A minibinder against TsaB, one set of mutations at a time

The surface this binder covers is mostly helical: a stretch of nonpolar side chains, with an exposed tryptophan and tyrosine to one side and charged residues around the rim. It belongs to TsaB from Candidatus Gottesmanbacteria, the dimerization subunit of the tRNA threonylcarbamoyltransferase complex. The binder has 74 residues in three helices. Every structure and binding effect described here is a computer prediction, not a measurement.

Target sequence: MKSVILSIDTSDRMKSVITLDVEGRIEKLTVETPLRSGTAVLSGIESLLAKNSLKMGDITDIRVATGPGSYTGLRVGASIANTFSWLLKVPVNDEPIGTYVTQHHYPVQ

Starting binder: SSEEKQAEAKLFAKEIGANYSDASLEELEEVREALKKTFEFMKKQGIDYEYTKLTYEATMKKIDELIKKAREQQ

In silico complex, binder last:
């Protein structure tokens, strides 16, 4: 099975970075995220997959940023990644399938 | 089977409950909106319609229960 790794980084409040790694060939897309619903991120993922002639079902692994960064942005990214993982049966951040991966509130140093 | 899909859907909802049981109302509303959009997206992609639908329903029920609880504690 071909390795298709989707990475979602919503840690910055103004922009999100989506990365697709297909057998080591990396393609990056930056989207503006002024709305906290995740719509721009989801549209970007769809565009990046289509550009590579891939569908959601081809994804084998997901990466999601868990911090540091914008709490709101990180929650949006975690919601997307975990829902994808659950419905596609693929790991997030190399955790066992079924693990809900999310930010933890980090102490301010 | 349909019974297996329903059991898995409830497990996701249980994970939502475990991760957000003490979240603020603002947090819960943000998570709810993100989840709603993500399920709509996955439905559009054609990922297992029955499983997606059952999981969406169980998840939204759970998050709405948490939102109700958070509002009562204001």
């Amino acid at each position: 099975m071909k390795s298709v790794i989707l990475s979602i980084d919503t840690s910055d409040r103004m922009k999100s970075v989506i990365t697709l790694d297909v057998e080591g060939r990396i393609e990056k897309l930056t989207v503006e995220t002024p709305l906290r619903s995740g719509t721009a991120v989801l549209s970007g993922i769809e565009s990046l997959l289509a550009k590579n002639s891939l569908k959601m079902g081809d994804i084998t692994d997901i990466r999601v940023a868990t911090g540091p960064g914008s709490y709101t942005g990180l929650r949006v990214g975690a919601s997307i990644a975990n829902t994808f993982s659950w419905l596609l049966k693929v790991p997030v951040n190399d955790e066992p399938i079924g693990t809900y991966v999310t930010q933890h509130h980090y102490p301010v140093q | 089977s349909s019974e297996e899909k329903q059991a898995e859907a409830k497990l996701f909802a249980k994970e939502i409950g475990a991760n957000y049981s003490d979240a603020s109302l603002e947090e819960l509303e943000e998570v709810r909106e993100a989840l709603k959009k993500t399920f709509e997206f996955m439905k559009k992609q054609g990922i297992d319609y029955e499983y997606t639908k059952l999981t969406y329903e169980a998840t939204m029920k759970k998050i709405d229960e948490l939102i109700k609880k958070a509002r009562e504690q204001q």

Each trial mutates the template, meaning the best design so far, and is compared with it. Mutated residues always belong to the binder.

Trial 1 makes E30K, K37E, T38K and K44R in helix 2. E30 forms salt bridges with target R36 and R75, K37 grazes the surface, T38 rests on target I80, T83 and F84, and K44 pairs with target E46. Predicted affinity decreases sharply. R44 keeps its salt bridge and E37 hydrogen-bonds to target T39, but K30 has no lasting partner and K38 lies against target L42 and I80. Placing positive charges near arginines and among nonpolar groups may both be costly.

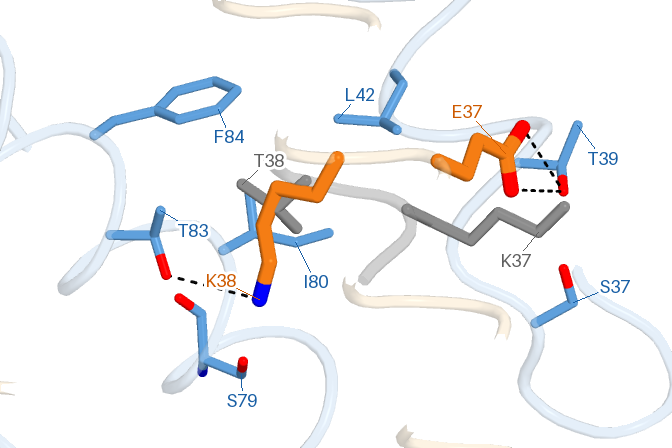
T38K and K37E near target T39, L42 and I80, with old side chains gray, new ones orange and target residues blue. Each close-up shows one of several predicted models, with close polar atoms joined by dashes; only those that persist from model to model count as bonds in the text.

Trial 2 combines E30R, E33S, L35V and F41Y. E30 pairs with the two arginines, E33 touches target S37, L35 touches target S79, and F41 covers target L42, E46, M56 and F84. Computed binding goes down. R30 trades its salt bridges for contact with target L35, the shorter S33 and V35 make little contact, and Y41 retains most of its patch. Charge reversal and lost packing are plausible causes.

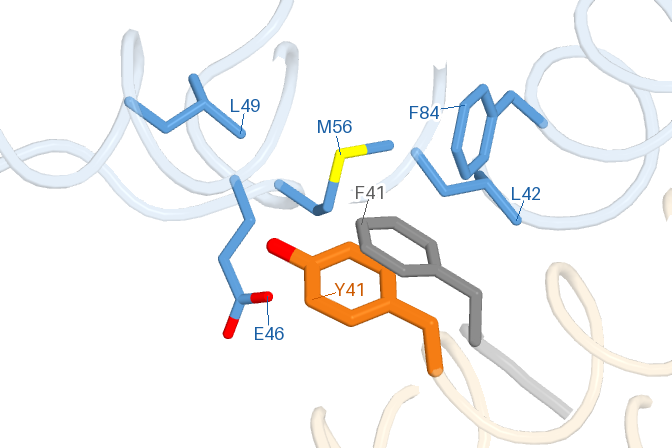
F41Y beside target L42, E46, M56 and F84.

Trial 3 pairs E30I with Y51L. E30 holds its salt bridges, while Y51 in helix 3 hydrogen-bonds to target W86 and K89 and leans on L87. This design is predicted to bind more tightly and becomes the template. I30 lies against target R36 and T72, and L51 against target L87. Compact nonpolar contacts may serve better here than polar bonds that compete with water, though neither mutation can be credited alone.

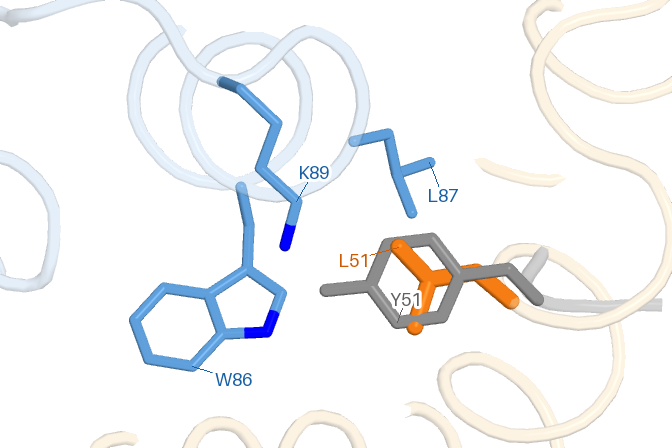
Y51L beside target W86, L87 and K89.

Trial 4 introduces E8F, A23L, A34E and L51M. E8 in helix 1 bonds to target W86 and K89, loop residue A23 brushes target R75, A34 sits on target V76, and L51 on target L87. The modelled interface deteriorates. F8 and L23 find packing partners, but the salt bridge at position 8 disappears and M51 makes only glancing contact. E34 reaches the backbone of target G38, perhaps paying to hold a charge beside nonpolar V76.

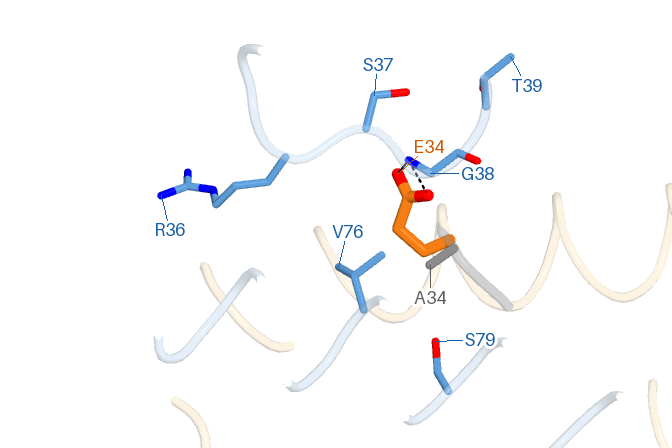
A34E among target S37, G38 and V76.

Trial 5 tests A9S, N19Q, E27V and L51I. A9 skims target W86, N19 contacts target R75 and Y100, E27 meets target Y71 and pairs with R75, and L51 touches target L87. Together they are predicted to destabilize the complex. S9 changes little, Q19 turns to the backbone of target V101, and I51 shifts to target W86. V27 cannot form the salt bridge, so a looser hold around target R75 may contribute.

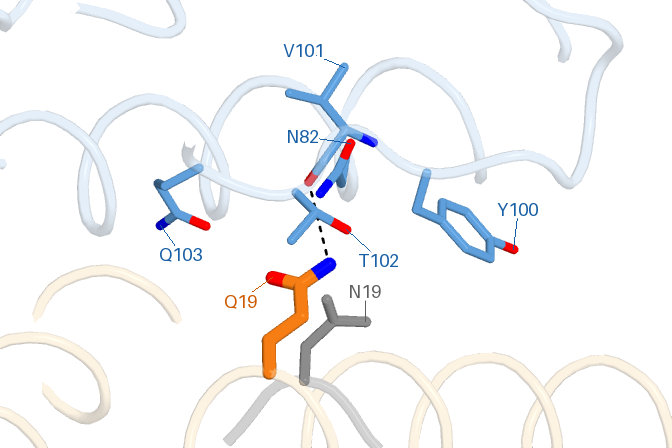
N19Q near target Y100 and V101.

Trial 6 makes F12H and N19E in helix 1. F12 nestles among target N82, T83, W86 and Y100, and N19 contacts target R75 and Y100. Predicted affinity decreases. Yet H12 hydrogen-bonds to target Y100, and E19 adds hydrogen bonds and a salt bridge to target R75. Polar groups must shed water to make such bonds, and that cost may outweigh the gain.

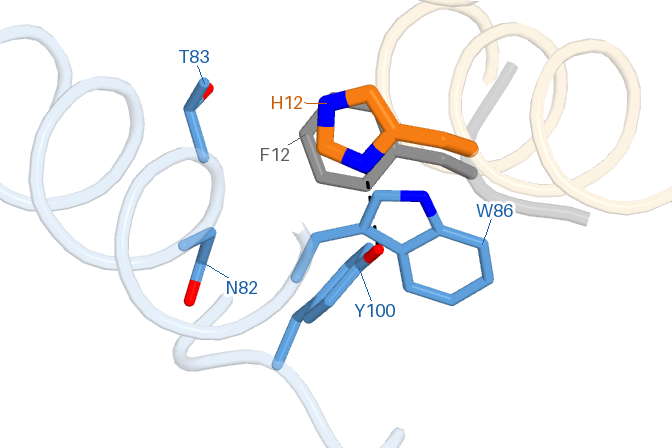
F12H among target N82, T83, W86 and Y100.

Trial 7 brings E8Q and A34V. E8 bonds to target W86 and K89, and A34 touches target V76. Computed binding is about the same, so the template stays. Q8 swaps the salt bridge for a hydrogen bond, and V34 extends to target S37 and I80. There seems to be room for valine, without a clear reward.

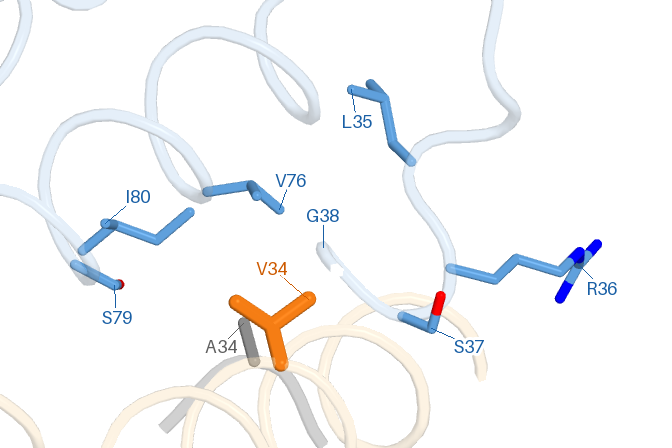
A34V near target S37, V76 and I80.

Trial 8 combines K37E and F41Y. K37 lightly contacts target T39 and L42, while F41 covers the patch around target M56. Predicted affinity holds roughly steady, and neither mutation is kept. E37 hydrogen-bonds to target G38 and T39, Y41 preserves most of the ring's packing, and binder K44 loses its salt bridge. This suggests that other mutations drove the losses in trials 1 and 2.

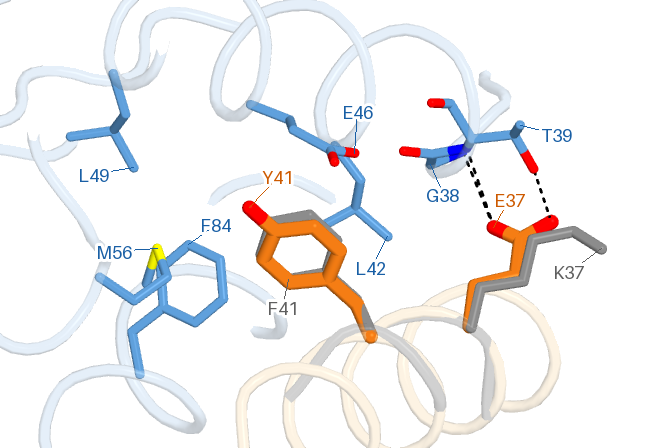
F41Y and K37E with target G38, T39, L42, E46 and M56.

Trial 9 makes E8Q, V31W, F39Q and Q45L. E8 pairs with target K89, V31 grazes target R75 and S79, F39 lies on target T83 and L87, and Q45 on target M56. The design is predicted to bind much more weakly. Q8 touches target W86, W31 bonds to target S79, and L45 stays on M56, but Q39 nearly lets go. Losing the ring at 39 and adding bulk at 31 are both reasonable suspects.

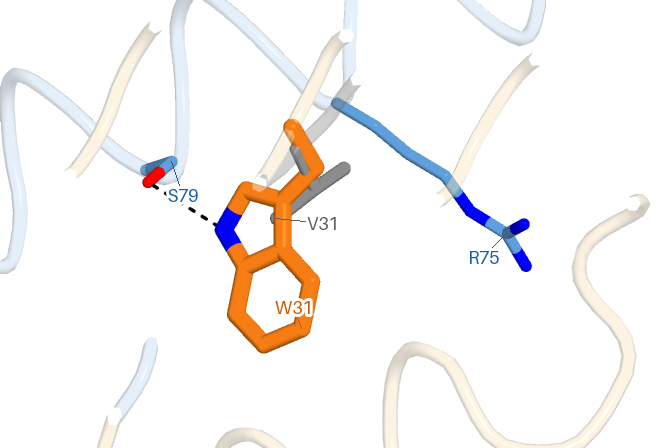
V31W beside target R75 and S79.

Trial 10 introduces L11E, E15K, L35F and K37N. L11 rests on target W86, E15 on target Y100 and L35 on target S79, while K37 hardly engages. Computed binding goes up, and this design becomes the template. E11 still touches W86. K15 spans target W86 and Y100 and bonds to the backbone of G98, F35 also reaches Y100, and N37 bonds to the backbone of target S37. Fuller coverage of the two target rings may explain the gain.

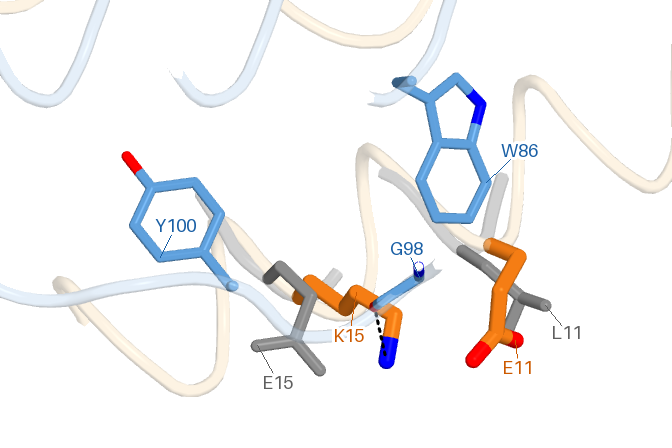
E15K and L11E near target W86, G98 and Y100.

Trial 11 tests A34L and F41S. A34 sits on target V76, and F41 on target L42, E46, M56 and F84. The pair is predicted to destabilize the complex. L34 adds contact with target G38 and I80, whereas S41 offers only a hydrogen bond to E46. Uncovering the nonpolar patch probably hurts, although leucine might also crowd its site.

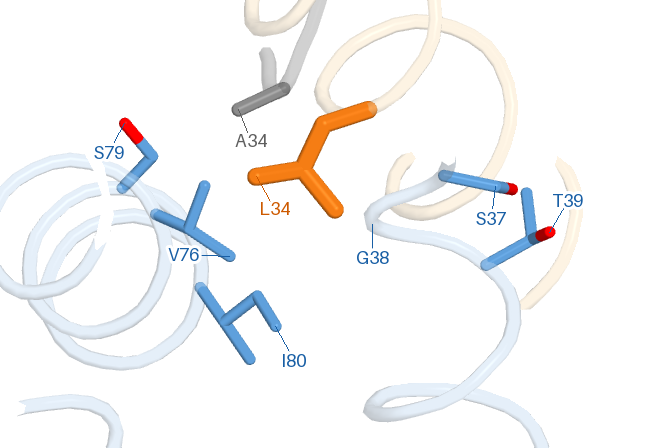
A34L near target G38, V76 and I80.

Trial 12 applies E8Q and A34V to the current template, where E8 pairs with target K89 and A34 touches target V76. The modelled interface is about as good as before, and the template stands. Q8 hydrogen-bonds to K89, and V34 spreads onto target S37, S79 and I80. As in trial 7, extra contact brings no evident benefit.

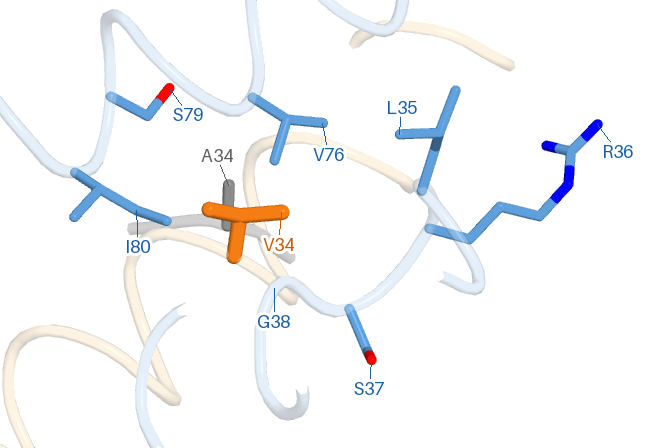
A34V among target S37, V76, S79 and I80.

Trial 13 restores two starting residues through E11L and N37K. E11 touches target W86, and N37 contacts target S37 and T39. Predicted affinity is essentially unchanged, so E11 and N37 remain. L11 also lies on W86, while K37 only skims the target. The gain in trial 10 therefore probably comes from E15K, L35F or both.

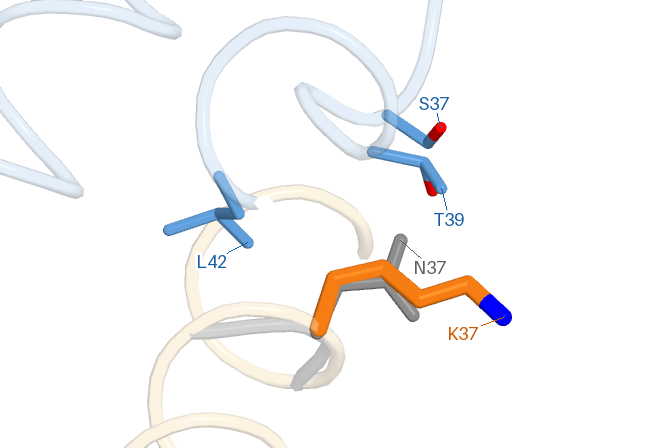
N37K near target S37, T39 and L42.

Trial 14 makes Y20N and E27I. Y20 packs against and hydrogen-bonds to target Y100, and E27 engages target Y71, R75 and Q103. Computed binding stays about level, leaving the template in place. N20 bonds to R75, I27 keeps only Y71, and packing grows elsewhere, including binder F12 on target T83. These gains may offset the lost bonds.

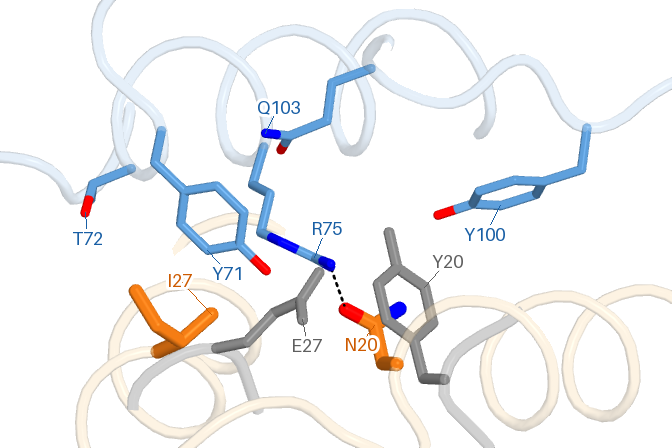
E27I and Y20N with target Y71, R75, Y100 and Q103.

Trial 15 combines F12V, F35H, N37S and I47H. F12 contacts target N82, W86 and Y100, F35 target S79 and Y100, N37 target S37 and T39, and loop residue I47 target M56 and L88. The modelled interface deteriorates. V12 retains only W86, H47 only L88, and S37 very little, while H35 hydrogen-bonds to target S79 and T83. Binder K15 also leaves both target rings, so reduced nonpolar packing is a likely cause.

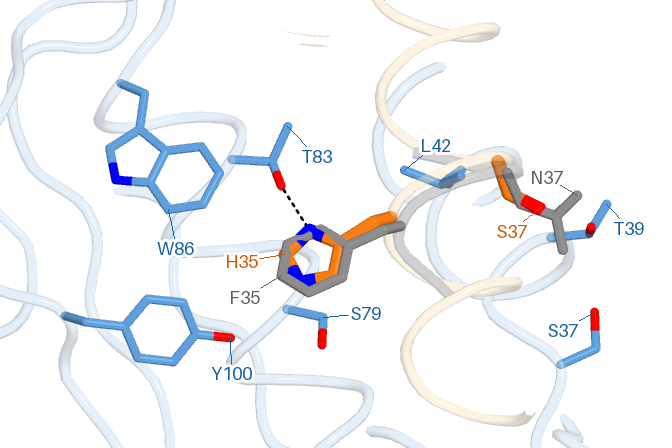
F35H and N37S with target S37, T39, S79, T83 and Y100.

Trial 16 tests F12Y, Y20L, E33D and F41Y. F12 and Y20 both touch target Y100, E33 meets target S37, and F41 covers the target M56 patch. Predicted affinity shows no clear change, and the template is retained. Both new tyrosines preserve the old packing, with Y12 adding hydrogen bonds to target N82 and T83. L20 moves to target R75, and D33 loosens. Keeping the six-membered rings probably preserves the fit.

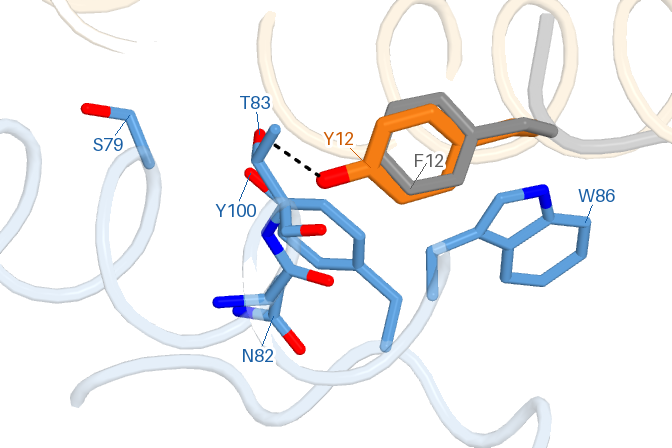
F12Y among target N82, T83, W86 and Y100.

The best design overall comes from trial 10. It carries L11E, E15K, E30I, L35F, K37N and Y51L, and is predicted to bind much more tightly than the starting binder, with a confidently modelled interface.

Final binder: SSEEKQAEAKEFAKKIGANYSDASLEELEIVREAFKNTFEFMKKQGIDYELTKLTYEATMKKIDELIKKAREQQ

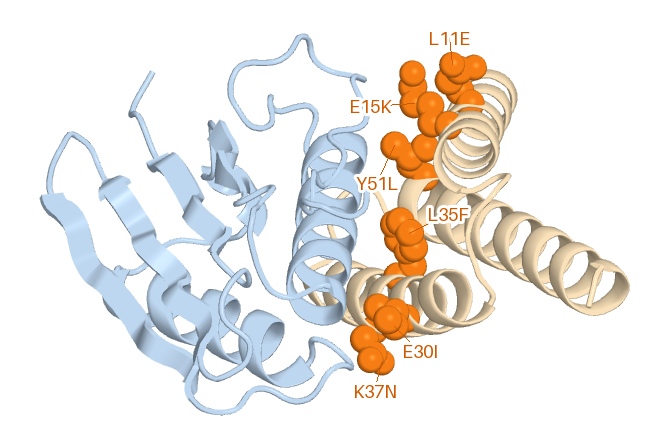
The final complex, with the target pale blue, the binder pale orange and side chains that differ from the start as orange spheres.

Against this target, the predictions favor a broad aromatic and nonpolar face. Binder F12, K15 and F35 gather around target W86 and Y100, F39 covers target T83 and L87, and F41, M42 and I47 cover the region of target M56, F84 and L88. Tyrosine appears acceptable at binder positions 12 and 41. Isoleucine at 30 and leucine at 51 are favored as a pair, alanine or valine suits 34, and positions 11, 20 and 37 tolerate variety.

The predictions disfavor designs with positive charge at binder position 30 or 38, glutamate at 34, tryptophan at 31, or small or more polar replacements such as valine, histidine, glutamine and serine for the interface phenylalanines. These mutations all come in groups, so their individual costs are inferred. Overall, predicted binding seems to depend more on keeping the target's rings and nonpolar patches covered than on adding hydrogen bonds.